# Mutating an antibody Fv against a Bacillus restriction endonuclease

The target was a restriction endonuclease from Bacillus.

Target sequence: MNGRQFEEFLSCLYEFFGYKTEVTKGSGDFGADLILKDNNETIIVQAKRYSNKVSLQAVQEIVAAKKYYNANHAWVVTNNYFTAPARKLADANDVLLVDRDLLIKLSAQMNRQNNQQPTNLEQSSY

Starting Fv, numbered sequentially along each chain: VH: QVQLVQSGAEVKKPGASVKVSCKASGYTFTNALIHWVRQAPGQGLEWMGEIYPRSGVTNYNEKFKSRVTMTRDTSTSTVYMELSSLRSEDTAVYYCARLAAILTFHLWGQGTTVTVSS VL: DIQMTQSPSSLSASVGDRVTITCRASQGLKMYPAWYQQKPGKAPKLLIYSNKFLQTGVPSRFSGSGSGTDFTFTISSLQPEDIATYYCQQSWDDPYTFGQGTKLEIK

All structures and outcomes here were computed, and none was measured.

## Step 1: heavy R54K/V57D

Heavy R54K/V57D, both in CDR-H2, was disfavored by the calculation. Neither arginine nor lysine at heavy 54 held a steady contact. Heavy Val57 had packed against target Gln113, which aspartate only grazed, so lost packing may have been the cost.

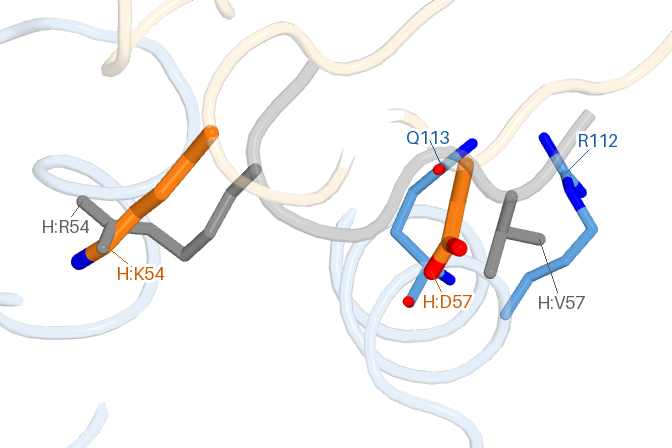
Heavy V57D and R54K near target Arg112 and Gln113, with old side chains gray, new ones orange and target residues blue. Each close-up shows one of several predicted models, with close polar atoms joined by dashes; the text follows the consensus of the predictions, so the two can differ.

## Step 2: heavy A100R, light D94N

Heavy A100R with light D94N left the modelled interface about level, and the parent sequence stayed. In CDR-H3, alanine had hardly reached target Phe17. Arginine hydrogen-bonded to that residue's backbone, packed against target Tyr19 and formed a salt bridge with target Asp38. Light Asn94 lost the aspartate's faint contact with target Arg112. The contacts do not explain why the additions brought no gain.

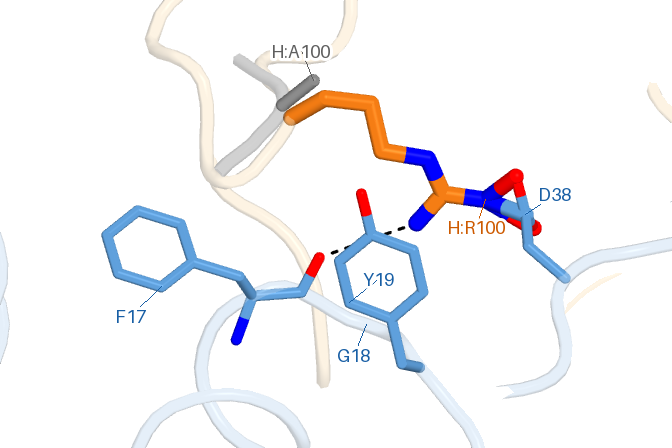
Heavy A100R with target Phe17, Gly18, Tyr19 and Asp38.

## Step 3: heavy Y52H/H106A

The calculation was indifferent to heavy Y52H/H106A, so neither was kept. Histidine at heavy 52 preserved the tyrosine's packing on target Phe16 and Gln113 and added Arg112, while heavy Ala106 gave up only a marginal contact with target Asp38. Hydrogen bonds from heavy Ser55 to target Gln113 and from light Tyr96 to target Gln109 disappeared, perhaps offsetting the extra packing.

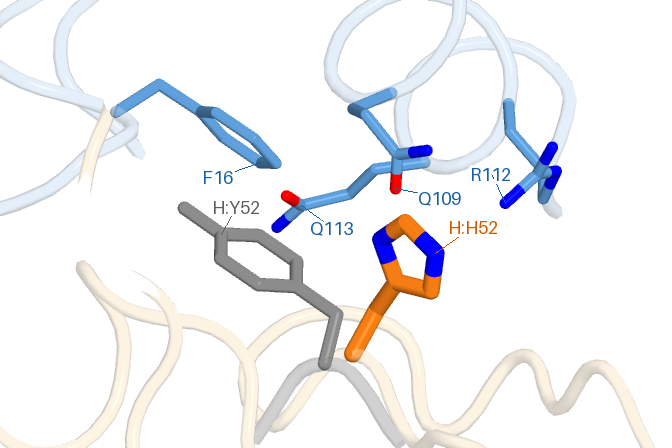
Heavy Y52H with target Phe16, Gln109, Arg112 and Gln113.

## Step 4: light F53N/W92Y

With light F53N/W92Y, the modelled interface deteriorated. Light Phe53 in CDR-L2 had lain against target Asp94, Val95 and Leu96, a partly hydrophobic patch that the small, polar asparagine merely brushed. In CDR-L3, tyrosine retained the tryptophan's contacts with target Lys105 but not its packing on Asp101. Either loss of surface could have mattered.

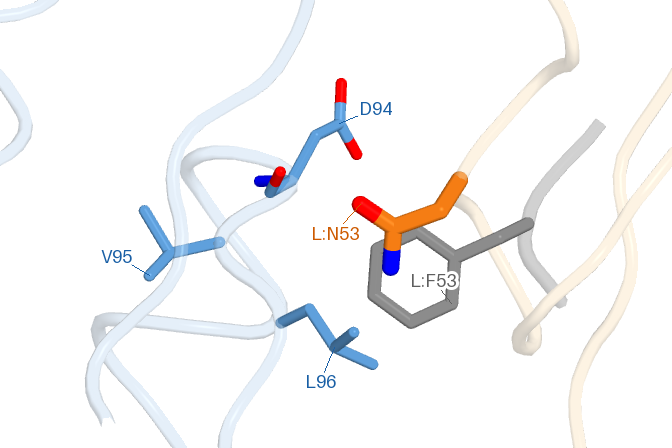
Light F53N beside target Asp94, Val95 and Leu96.

## Step 5: heavy A32V, light F53T

Heavy A32V with light F53T was less likely to bind, by the model. Threonine left the patch that the phenylalanine had covered. Heavy Val32 in CDR-H1 only skimmed target Glu15 through Gly18, and neighboring heavy Asn31 lost its backbone hydrogen bond to target Gly18. The branched valine may have hindered the loop's approach, though its effect was not isolated.

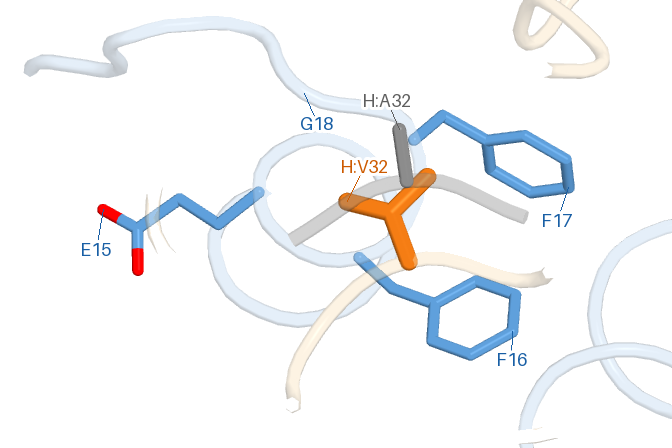
Heavy A32V next to target Glu15, Phe16, Phe17 and Gly18.

## Step 6: heavy Y52F, light W92E

The calculation disfavored heavy Y52F with light W92E. Phenylalanine packed on target Phe16 and Gln113 as tyrosine had. Light Glu92 kept the backbone hydrogen bond to target Lys105 but lost the indole's packing on Asp101 and Lys105, and made no salt bridge in return. That points to the missing tryptophan as the likelier cause.

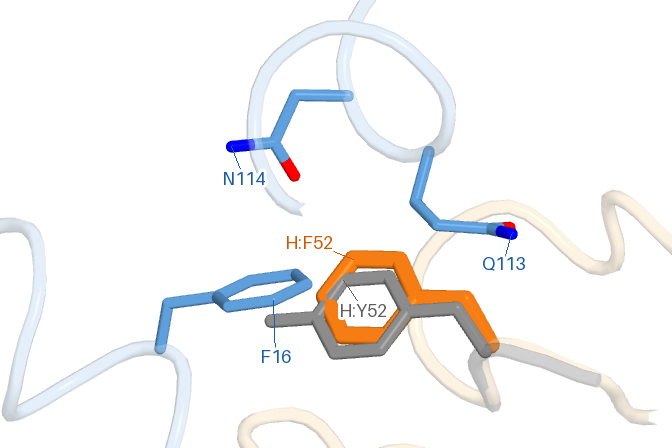
Heavy Y52F with target Phe16, Gln113 and Asn114.

## Step 7: heavy S55E/V57K, light K52A/F53I

Heavy S55E/V57K with light K52A/F53I made the modelled interface deteriorate. Light Lys52 had formed salt bridges with target Asp91 and Asp94, which alanine could not do, and light Ile53 packed only on target Leu96. Heavy Glu55 replaced a hydrogen bond to target Gln113 with packing, while heavy Lys57 left Gln113 and sat loosely by the like-charged target Arg112. Removing a positive charge from the acidic patch was one plausible cost among several.

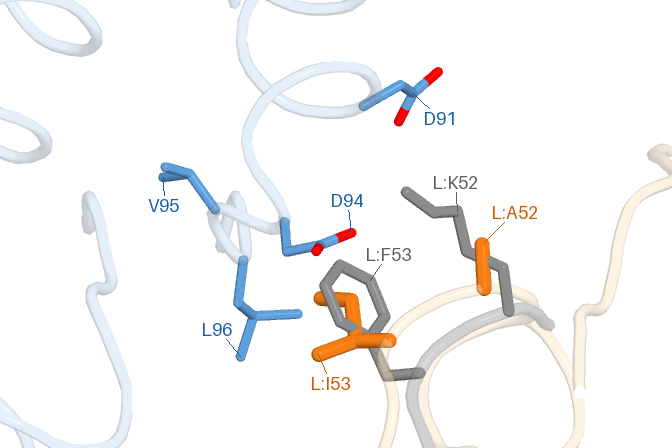
Light F53I and K52A with target Asp91, Asp94, Val95 and Leu96.

## Step 8: heavy R98L, light F53L/T56V/D94R

By the model, heavy R98L with light F53L/T56V/D94R was less likely to bind. Heavy Leu98 lost the arginine's salt bridge to target Asp38, and light Arg94 brought a positive charge close to target Arg112. Light Leu53 still packed on target Asp94 and Leu96, and light Val56 stayed on target Glu41 while adding Asn72 and His73. The charge changes therefore looked like the stronger suspects.

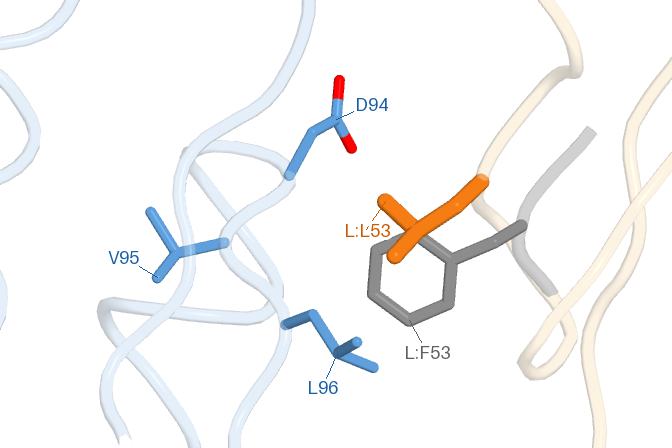
Light F53L against target Asp94, Val95 and Leu96.

## Step 9: heavy N31G/S55H

Heavy N31G/S55H was disfavored by the calculation. Glycine preserved the backbone hydrogen bond to target Gly18, which needs no side chain. Heavy His55 packed on target Gln113 where serine had hydrogen-bonded. That exchange, or glycine's added flexibility, might account for the decline.

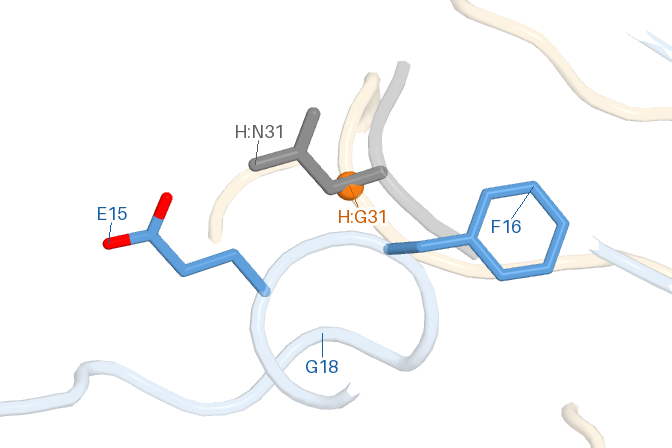
Heavy N31G near target Glu15, Phe16 and Gly18.

## Step 10: heavy L33I, light F53I

The modelled interface improved with heavy L33I and light F53I, which became the parent sequence. Heavy 33 and heavy Tyr52 both shifted their packing from target Phe16 to Gln109. The backbones of heavy Thr30 and Ala32 gained hydrogen bonds to target Gln113, while heavy Ser55 lost its earlier bond and heavy Val57 its packing there. Light Ile53 covered target Asp94 and Leu96 but no longer Val95. The rearrangement suggests that the heavy loops settled better against the target helix, though neither mutation was tested alone.

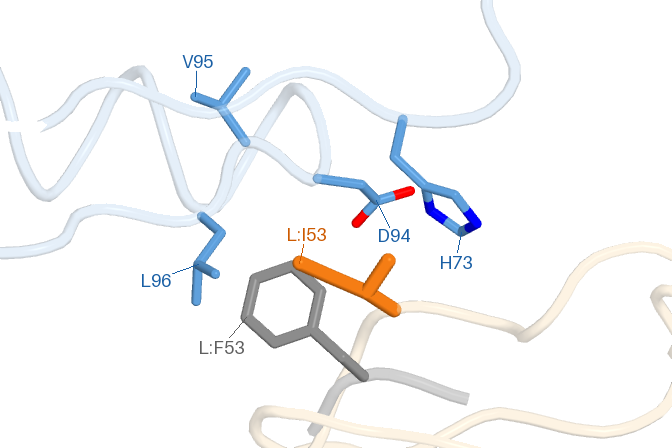
Light F53I with target His73, Asp94, Val95 and Leu96.

## Step 11: heavy A32G/R54K/V57D, light K52R

Heavy A32G/R54K/V57D with light K52R was favored by the calculation and carried forward. Heavy Gly32 kept its bond to target Gln113 and added a backbone hydrogen bond with Phe16, probably because it could approach more closely. Heavy Lys54 held target Gln113 but lost the arginine's bond to Asn114. Heavy Asp57 formed a salt bridge with target Arg112, and light Arg52 formed one with target Asp91, both replacing marginal contacts.

R54K/V57D had been disfavored in step 1. Either the rearranged loops now suited the pair, or the accompanying mutations outweighed its cost.

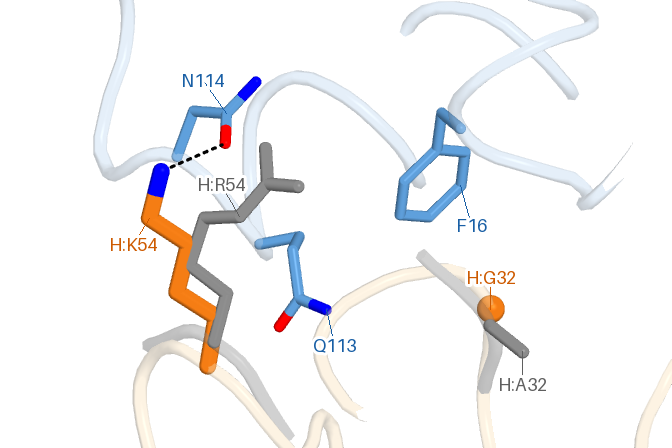
Heavy R54K and A32G with target Phe16, Gln113 and Asn114.

## Step 12: heavy R98G, light Y49T

Heavy R98G with light Y49T was less likely to bind, by the model. Glycine removed the salt bridge to target Asp38. Light Tyr49, a framework residue, had hydrogen-bonded to target His73 and Trp75 and packed on His73 and Leu96. Threonine, presumably too short to reach these strands, made no steady contact.

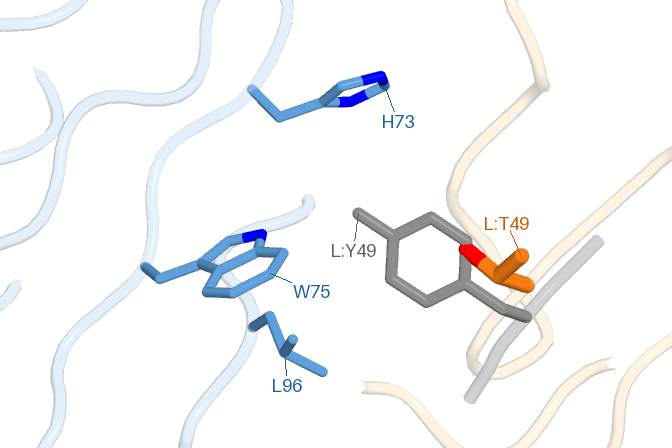
Light Y49T with target His73, Trp75 and Leu96.

## Step 13: heavy G32Y, light T56K

After heavy G32Y and light T56K, the modelled interface deteriorated. Tyrosine packed on target Phe17 and Gly18 but lost the glycine's backbone bonds to Phe16 and Gln113. Neighboring heavy Asn31 and Ile33 also lost contacts, as though the ring had pushed CDR-H1 away. Light Lys56 traded a hydrogen bond to target His73 for one to the Asn39 backbone and packing on Glu41.

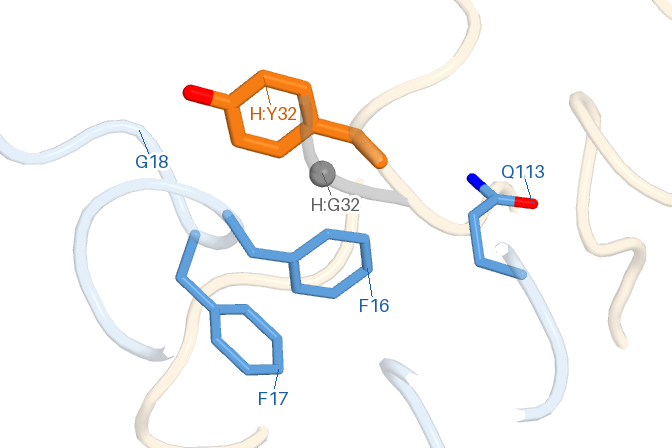
Heavy G32Y among target Phe16, Phe17, Gly18 and Gln113.

## Step 14: heavy N31K/A100R

The calculation favored heavy N31K/A100R, making it the new parent sequence. Heavy Asn31 had bonded to the backbone of target Glu15 and packed on Phe16. Lysine instead formed a salt bridge with Glu15 and packed on Gly18. Heavy Arg100 again bonded to the backbone of target Phe17 and paired with Asp38, while heavy Arg98 lost its own bridge to that aspartate. Since A100R had brought no net gain in step 2, the lysine may have mattered more, but the background had changed too.

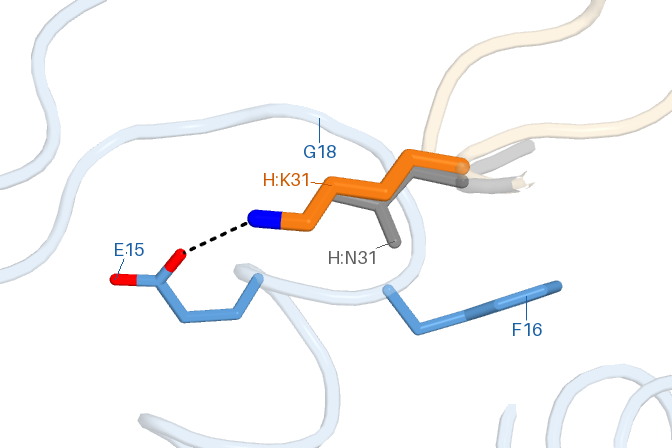
Heavy N31K with target Glu15, Phe16 and Gly18.

## Step 15: heavy G32H/Y52D/L103D, light R52N

Heavy G32H/Y52D/L103D with light R52N was far less likely to bind, by the model. No reliable pose emerged, so only the former contacts offer clues. Heavy Leu103 had packed on target Leu102 and Leu106, a hydrophobic spot poorly suited to aspartate. Heavy Tyr52 had covered target Gln109, Arg112 and Gln113, and light Arg52 had paired with target Asp91. Histidine also added bulk where heavy Gly32 had fitted closely. Any of these could have contributed.

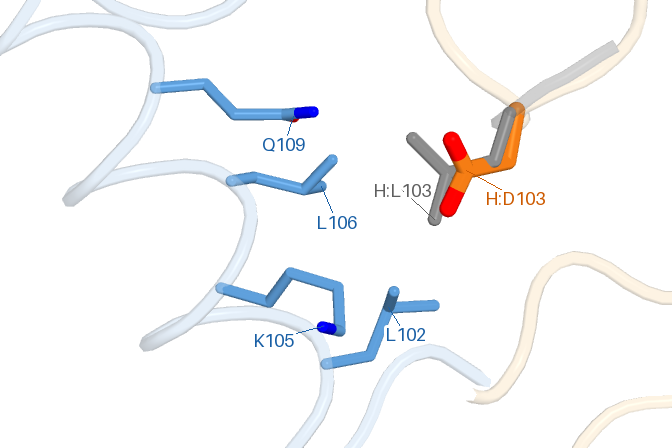
Heavy L103D laid onto the parent sequence's pose, with target Leu102, Lys105, Leu106 and Gln109.

## Step 16: heavy G56L/R100K

Heavy G56L/R100K left the modelled interface essentially unchanged and was not adopted. Heavy 56 made no steady contact as either residue. Lysine reproduced the arginine's bonds to target Phe17 and Asp38 and added packing on Tyr19, suggesting that either long, positive side chain could serve.

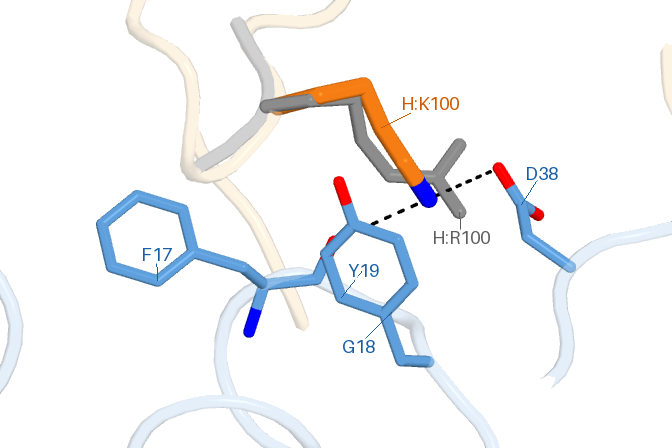
Heavy R100K with target Phe17, Gly18, Tyr19 and Asp38.

## The final design and what the target wants

The best design came from step 14 and carried heavy N31K/A32G/L33I/R54K/V57D/A100R and light K52R/F53I. The calculation strongly favored it over the start and modelled its interface with confidence.

Final sequence: VH: QVQLVQSGAEVKKPGASVKVSCKASGYTFTKGIIHWVRQAPGQGLEWMGEIYPKSGDTNYNEKFKSRVTMTRDTSTSTVYMELSSLRSEDTAVYYCARLRAILTFHLWGQGTTVTVSS VL: DIQMTQSPSSLSASVGDRVTITCRASQGLKMYPAWYQQKPGKAPKLLIYSNRILQTGVPSRFSGSGSGTDFTFTISSLQPEDIATYYCQQSWDDPYTFGQGTKLEIK

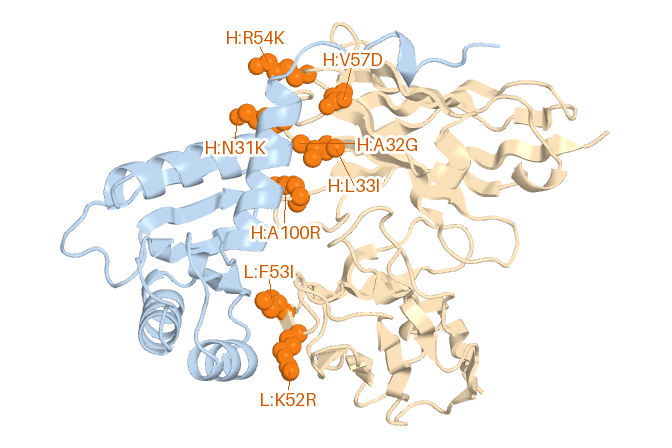
The final complex, with the target pale blue, the binder pale orange and side chains that differ from the start as orange spheres.

Because mutations came in groups, each position's role is an inference. The predictions favor long, positive side chains facing the target's acidic residues: heavy 31 at Glu15, heavy 100 at Asp38, light 52 at Asp91 and light 30 at Asp101. Target Arg112 suits the opposite charge, supplied in the final model by heavy Glu50.

They also favor a CDR-H1 backbone close to target Phe16 and Gln113, with glycine at heavy 32 and isoleucine at heavy 33. Hydrophobic and aromatic residues complete the interface: heavy Leu103 on target Leu102 and Leu106, heavy Tyr52 along Gln109, Arg112 and Gln113, light Ile53 on Leu96, light Tyr49 at His73 and Trp75, and light Trp92 across Asp101, Leu102 and Lys105.

The predictions argue against bulk at heavy 32, small polar residues at light 49 or 53, and replacing light Trp92. Designs also fared worse when they put an acid at heavy 103, added positive charge near target Arg112, or removed it from beside target Asp38 or Asp91.